# Nanobody variants against a Bacteroidota HNH nuclease domain-containing protein

The starting design was a 115-residue nanobody modelled against an HNH nuclease domain-containing protein from Bacteroidota.

Target sequence, possibly a single domain: MIPETHGSYAGLILHPKWKSKRKEIIERDNHRCIICSSKKGLQVHHRQYHFIYATKKFKVPWDYDNSLLITLCSKCHSRGHSKFKVPSLII

Starting nanobody: QLQLVESGGGLVQAGGSMRLSCAASRNIIGYAMGWHRQAPGKQRELVAKILDGWIYYADSVKGRFTISRDNTKNTVYLQMNSLKVEDTAVYYCAAKDLLNRRTYWGQGTQVTVSS

The predicted pose of the binder on its target:
């Protein structure tokens, strides 16, 4: 599922926990796209989404192991969405 | 400790093809996998990188080389087509751990392209 369709993601991207997680991942990735090393248009992207069966909701964006989050430039992000779909796992 | 072992190198004529394999000692899902190469007297350079479905190729190999992975076999491949003398190098498999920023390297495999 694409991030903008995960419930109230617009409000969640303003949440301090998301801002903190985003900063942590970008620093881990040396402020560069991990695929092409570009410094432009950096976004933090989930490698998979976790859907919680008990609550019928996806996990909040900051509640993922750092290995499941990566920094991508806008070009690599867009190219990836045209070629493969990010998996969702039920937990 | 992740261990990487390359295979498939050797001697090939220009215009030929060769496939390199990189076997990992454990699950590679948590790693950005890639191929680098180093020609004599030159710096090591990134050739291709793959993470999930995200793929990068250096301009010098785009359209000729294909990186792929098989997570069930913990193996990464580099299919090299239309080989040129300039592709002659030691090719290294690399795995970057997304959690700890460490990069693990294989021992390298020699690819020699003769004219």
């Amino acid at each position: 599922m694409i991030p903008e369709t995960h419930g109230s993601y617009a409000g969640l991207i303003l949440h301090p926990k998301w801002k903190s997680k985003r900063k942590e991942i970008i620093e881990r990735d040396n402020h560069r796209c991990i695929i092409c090393s570009s410094k432009k248009g950096l976004q933090v992207h989930h490698r998979q989404y976790h859907f919680i069966y008990a609550t019928k909701k996806f996990k909040v964006p900051w509640d993922y192991d750092n290995s499941l989050l990566i920094t991508l430039c806008s070009k690599c992000h867009s190219r990836g969405h045209s070629k493969f779909k990010v998996p969702s796992l039920i937990i | 400790q992740l261990q990487l072992v390359e295979s498939g190198g050797g001697l090939v004529q220009a215009g030929g093809s060769m496939r390199l394999s990189c076997a990992a000692s454990r699950n590679i899902i948590g790693y950005a996998m890639g191929w680098h190469r180093q020609a004599p007297g030159k710096q090591r350079e990134l050739v291709a990188k793959i993470l999930d479905g995200w793929i990068y190729y250096a301009d010098s190999v785009k359209g000729r080389f294909t990186i792929s992975r098989d997570n069930t076999k913990n193996t990464v491949y580099l299919q090299m087509n239309s080989l040129k003398v300039e592709d002659t190098a030691v090719y290294y498999c690399a795995a970057k751990d997304l959690l700890n920023r460490r990069t693990y390297w294989g021992q390298g495999t020699q690819v020699t392209v003769s004219s």

The binder's CDR2 lay across target Ile34, Ile35, Ile70, Leu72 and Phe84. CDR3 met target Arg28, Asn66 and Ser67, and all three loops reached target Arg47.

All structures and binding changes were computed, not measured. Numbering is sequential along each chain; mutated residues are the binder's, and their contact partners are the target's.

## Leu51Glu and Leu98Asp

Leu51 rested on Ile34 and Ile70, while Leu98 touched Arg47 and Ser67 and hydrogen-bonded through its backbone to Arg28. With both made acidic, predicted binding went down sharply from the start. No reliable pose emerged; burying charges was probably costly.

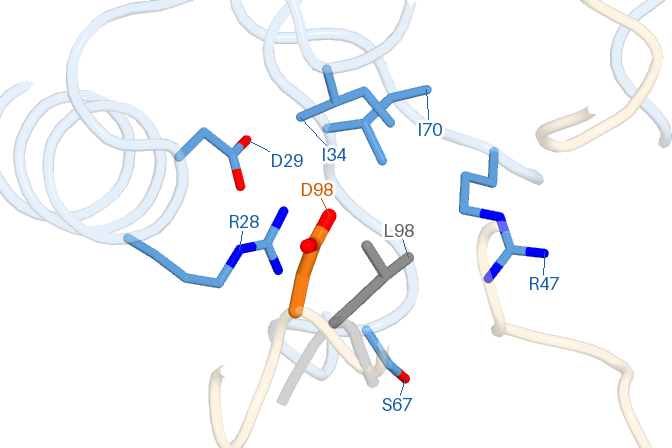
Leu98Asp overlaid on the earlier pose near target Arg28, Arg47 and Ser67, with the old side chain gray, the new orange and the target blue. Here and below, any dashes link polar atoms that lie close in one sampled model; the text follows the consensus of the predictions, so the two can differ.

## Asp52Glu and Leu99Arg

Asp52 formed a salt bridge with Arg47 and touched Phe84; Leu99 lay against Asn66 and Ser67. The pair hurt predicted binding relative to the start. Glu52 kept the bridge but left Phe84, and Arg99 kept only Ser67, suggesting a looser fit.

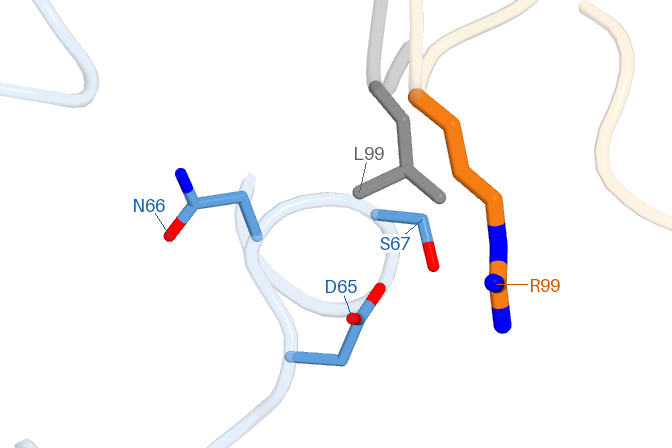
Leu99Arg beside target Asp65, Asn66 and Ser67.

## Gly30Asn

Gly30 only grazed Arg47. With asparagine there, binding rose in the model, making this the best design so far. Asn30 hydrogen-bonded to Arg47, likely because its amide offered an acceptor that glycine lacked. Elsewhere, binder Leu98 gained Ile70, and Arg101 lost its bond to Arg28.

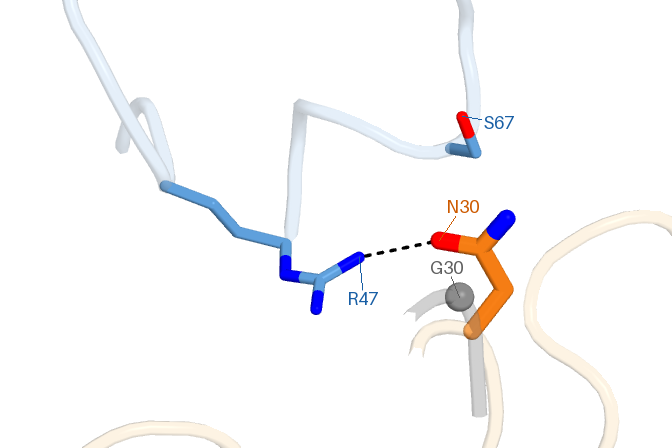
Gly30Asn beside target Arg47 and Ser67.

## Ile29Glu, Asn30Tyr, Ile55Leu and Leu99Val

Asn30 and the Ile29 backbone bonded to Arg47, the Ile55 backbone bonded to Arg79, and Leu99 touched Ser67. After these mutations, predicted affinity was lower than for the Gly30Asn design. The backbone bonds survived, and Tyr30 reached Leu68 but bonded to Arg47 through its backbone. Losing the amide may have mattered.

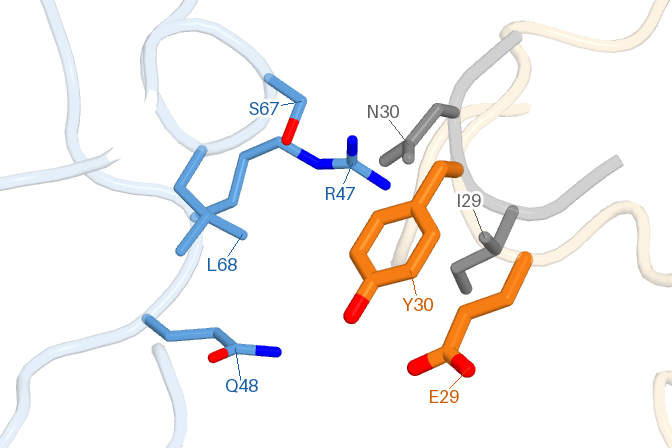
Asn30Tyr and Ile29Glu near target Arg47 and Leu68.

## Asn30Asp, Leu51Phe, Asp52Leu and Trp54Tyr

Asn30 and Asp52 held Arg47, Leu51 touched Ile70, and Trp54 filled a pocket including Ile35, Leu72 and Phe84. With all four replaced, computed binding went down steeply. The binder could not be placed reliably, perhaps because the salt bridge was removed and position 51 crowded.

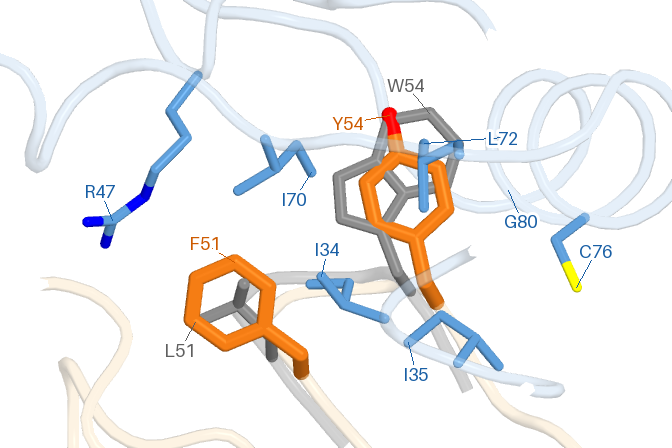
Trp54Tyr and Leu51Phe near target Ile35, Ile70 and Leu72.

## Lys49Met and Tyr56Val

Lys49 bonded to the Ile34 backbone and touched Ile35; Tyr56 covered Ile35 and Cys36. The changes hurt modelled binding. Both replacements kept the packing, but methionine cannot donate lysine's hydrogen bond, a plausible cost even though binder Lys96 gained a bond to Ile34.

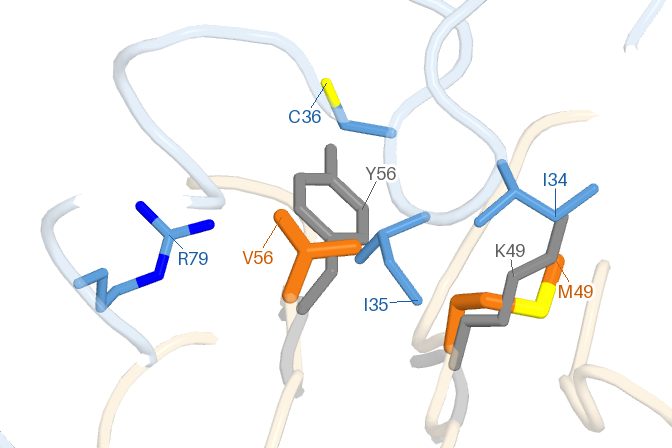
Tyr56Val and Lys49Met near target Ile34, Ile35 and Cys36.

## Gly53Asn and Tyr56Ile

Gly53 brushed Phe84, and Tyr56 lay on Ile35 and Cys36. When these mutations were tried, binding dropped in the model. Asn53 settled against Phe84 and Ile56 kept both partners, so the contacts did not explain the loss.

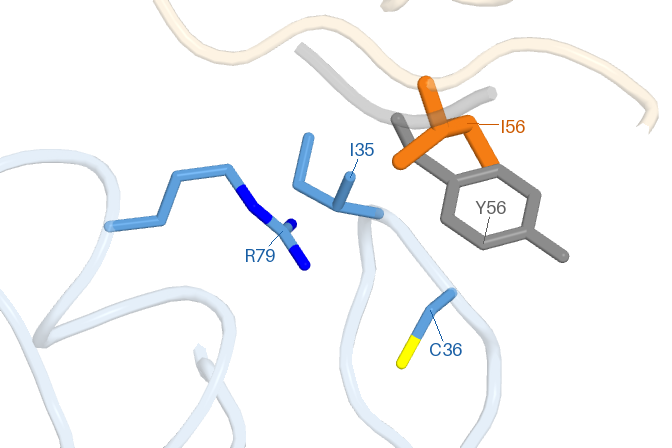
Tyr56Ile beside target Ile35, Cys36 and Arg79.

## Leu51Glu and Tyr56Ile

Leu51 contacted Ile70, and Tyr56 contacted Ile35 and Cys36. After both mutations, predicted affinity was far lower, with no dependable pose. The previous design had retained a pose with Tyr56Ile, so suspicion fell on glutamate's charge against a hydrophobic surface.

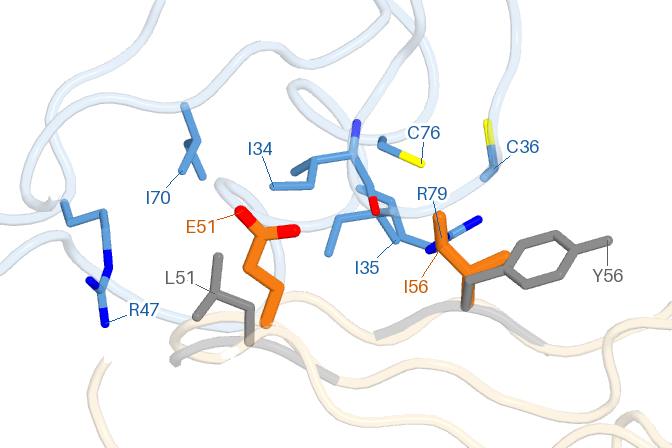
Leu51Glu and Tyr56Ile overlaid on the earlier pose near target Ile35, Cys36 and Ile70.

## Ile29Val, Leu51Tyr, Tyr56Trp and Leu98Thr

Ile29 bonded to Arg47, Leu51 met Ile70, and Tyr56 met Ile35 and Cys36. Leu98 spanned Ile34, Arg47 and Ile70, its backbone bonded to Arg28. With these replaced, expected binding went down greatly. Tyr51 added a bond to Arg47, but Thr98 retained only Ile34, which may have outweighed that gain.

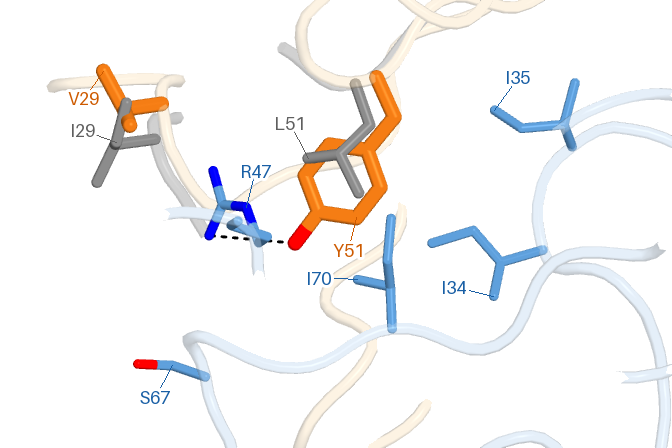
Leu51Tyr and Ile29Val near target Ile34, Arg47 and Ile70.

## Asn30Asp, Asp52Ala, Trp54Thr and Ile55Glu

Asn30 and Asp52 engaged Arg47, Trp54 occupied the pocket, and the Ile55 backbone bonded to Arg79. This combination badly hurt predicted binding and left the pose uncertain. Removing both the salt bridge and the aromatic ring was a likely cause.

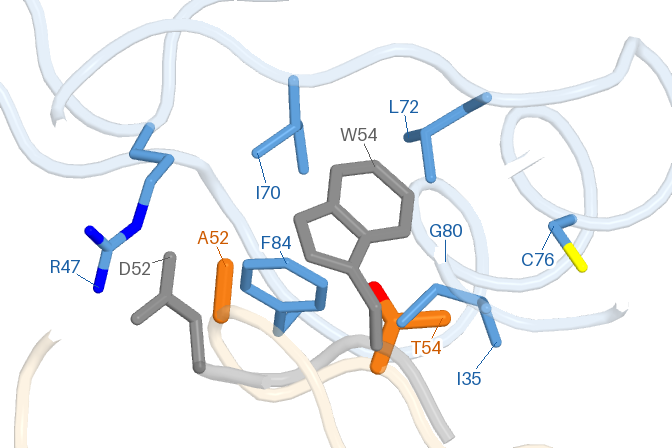
Trp54Thr and Asp52Ala overlaid on the earlier pose near target Arg47, Leu72 and Phe84.

## Trp54Ala and Leu99Asn

Trp54 touched Ile35, Ile70, Leu72, Cys76, His77, Gly80 and Phe84, while Leu99 touched Ser67. On trying this pair, modelled binding dropped. Ala54 reached only Ile35, and Asn99 scarcely met Ser67. The emptied pocket probably accounted for much of the loss.

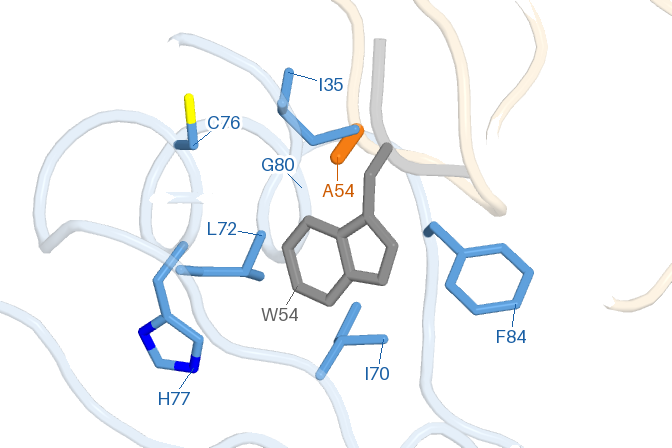
Trp54Ala among target Ile35, Ile70, Leu72 and Phe84.

## Ile29Leu, Lys96Val, Leu99Trp and Arg101Lys

Ile29 bonded to Arg47, Lys96 skimmed target Asn30 and Ile34, Leu99 touched Ser67, and Arg101 formed a salt bridge with Glu27. After the mutations, computed affinity was lower. Trp99 spread across Asp65, Asn66 and Ser67, while Lys101 left Glu27 for Arg28. No single cause could be separated out.

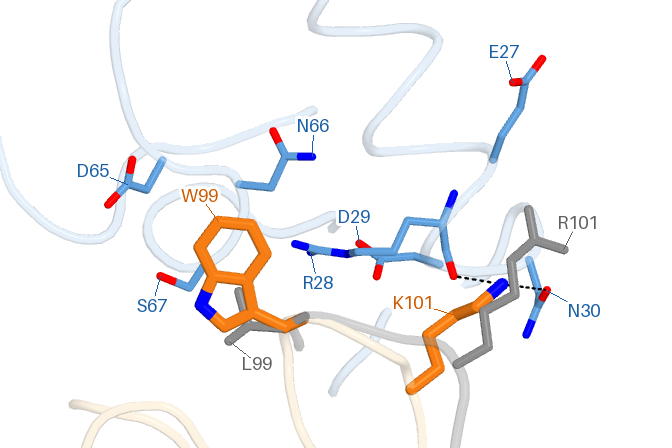
Arg101Lys and Leu99Trp near target Glu27, Arg28 and Ser67.

## Trp54Phe, Tyr56Asn, Leu99Asp and Arg101Asn

Trp54 sat in the pocket, Tyr56 on Ile35 and Cys36, Leu99 on Ser67 and Arg101 against Glu27. Together the changes helped predicted binding, and all joined Gly30Asn in the best design so far.

Phe54 still filled the pocket, exchanging His77 for His45. Asn56 kept tyrosine's partners, Asp99 hardly reached Ser67, and Asn101 bonded to the Arg28 backbone. The smaller ring may have fitted better, though no mutation was isolated. The Glu27 bridge appeared dispensable.

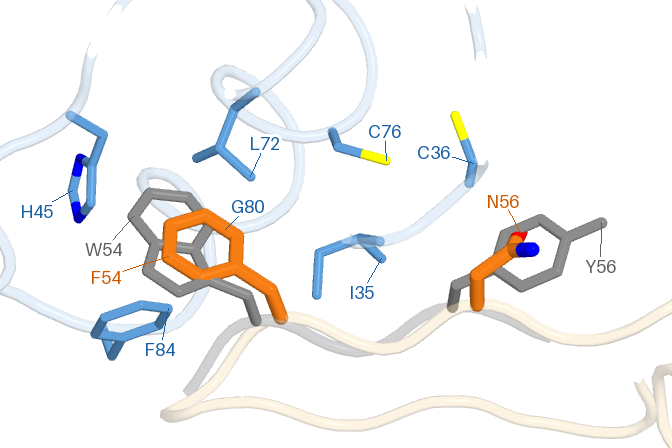
Trp54Phe and Tyr56Asn near target Ile35, Cys36, His45 and Leu72.

## Ile29Phe, Leu51Gln, Gly53Val and Phe54Tyr

Ile29 bonded to Arg47, Leu51 touched Ile70, Gly53 grazed Phe84, and Phe54 filled the pocket. With these mutated, predicted binding fell far below the best design so far. No trustworthy pose remained; polar groups at 51 and 54 may have suited their hydrophobic surroundings poorly.

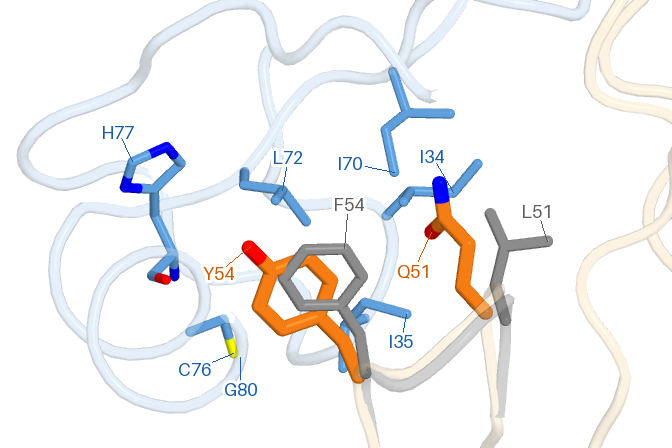
Phe54Tyr and Leu51Gln overlaid on the earlier pose near target Ile35, Ile70 and Leu72.

## Asp99Ser

Asp99 made only glancing contact with Ser67. The change to serine was about neutral for modelled binding and was not kept. Ser99 touched Ser67 just as lightly, suggesting that the charge contributed little.

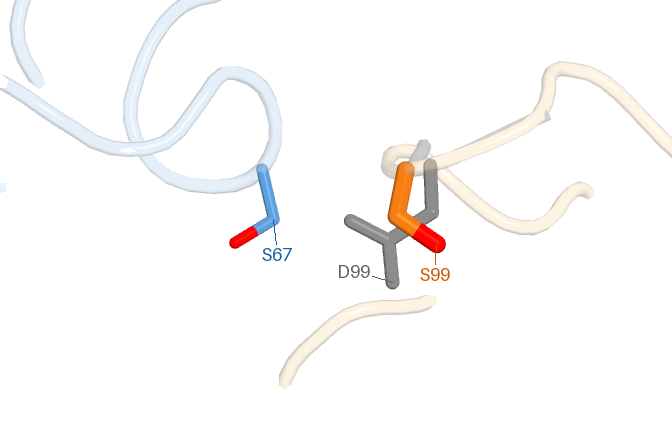
Asp99Ser beside target Ser67.

## Asp99Glu

Asp99, at the fringe of Ser67, was lengthened to glutamate. Binding held roughly steady in the model, and aspartate stayed. Glu99 did rest against Ser67, but this contact apparently had little value.

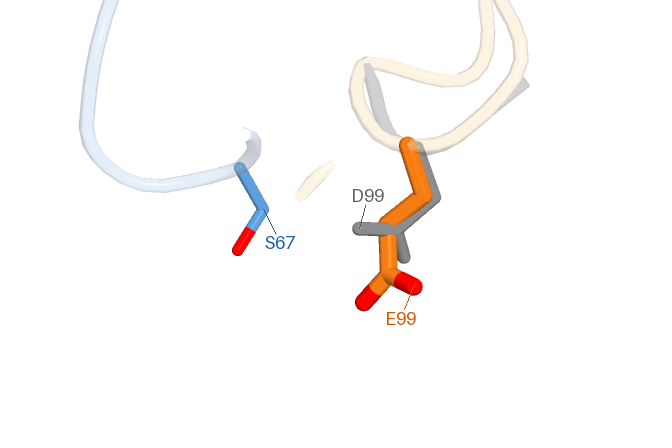
Asp99Glu beside target Ser67.

## Phe54Ile and Leu98Gln

Phe54 occupied the pocket, while Leu98 touched Arg47, Ser67 and Ile70. After these mutations, predicted affinity was much lower. Ile54 reached only Ile35 and Leu72; Gln98 kept the backbone bond to Arg28 but packed only against Ile34. Two hydrophobic anchors had probably weakened at once.

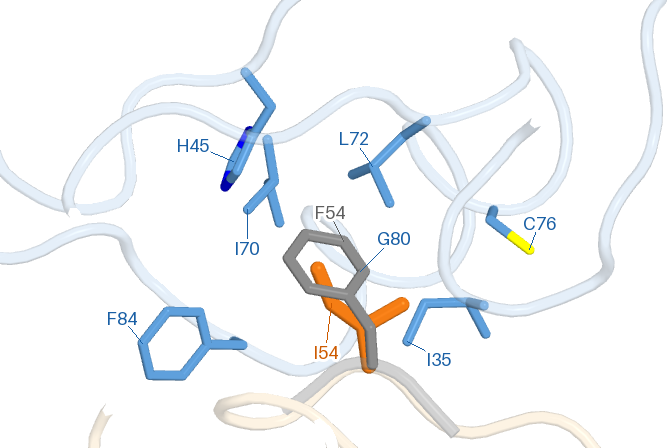
Phe54Ile among target Ile35, His45, Leu72 and Phe84.

## Lys96Gln and Asn101Gly

Lys96 lightly touched target Asn30, and Asn101 lay against Arg28, bonding to its backbone. With both mutations made, predicted binding went up, and both were kept. Gln96 only brushed Asp29 and Ile34, and Gly101 scarcely met Arg28, leaving the gain unexplained by contacts.

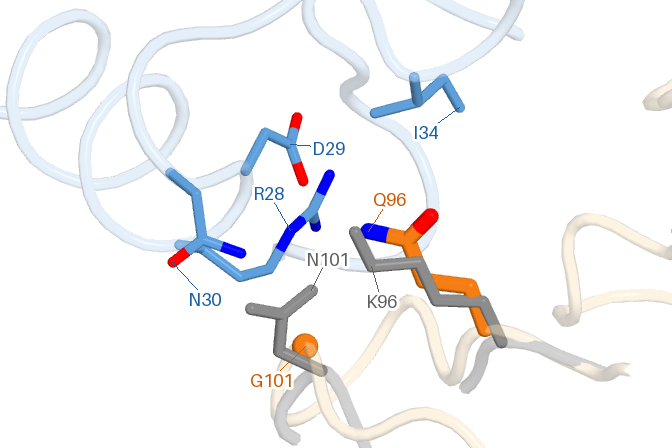
Asn101Gly and Lys96Gln near target Arg28, Asp29, Asn30 and Ile34.

## Gly30Asn, Trp54Phe, Tyr56Asn, Lys96Gln, Leu99Asp and Arg101Gly together

That last design was the best overall, with a confidently modelled interface and far better predicted binding than the start.

Final nanobody: QLQLVESGGGLVQAGGSMRLSCAASRNIINYAMGWHRQAPGKQRELVAKILDGFINYADSVKGRFTISRDNTKNTVYLQMNSLKVEDTAVYYCAAQDLDNGRTYWGQGTQVTVSS

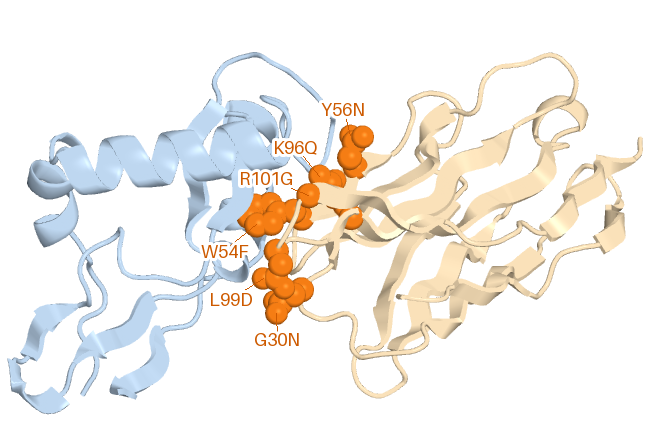
The final complex, with the target pale blue, the binder pale orange and side chains differing from the start as orange spheres.

The predictions favored a hydrophobic core on the binder: phenylalanine at 54 in the pocket around target Ile35, Leu72 and Phe84, and leucines at 51 and 98 against target Ile70 and Arg47. Around it, they favored polar partners, with binder Asn30 and Asp52 holding target Arg47 and binder Lys49 bonding to the target Ile34 backbone. Of these, only Asn30 was tested alone.

Binder position 99 accepted aspartate, serine or glutamate about equally, and the best design needed no large side chain at 56 or 101. The predictions disfavored combinations that put charge, polarity or an aromatic ring at 51, made 98 polar, removed the acid at 52, or gave 54 a hydroxyl or a nonaromatic side chain.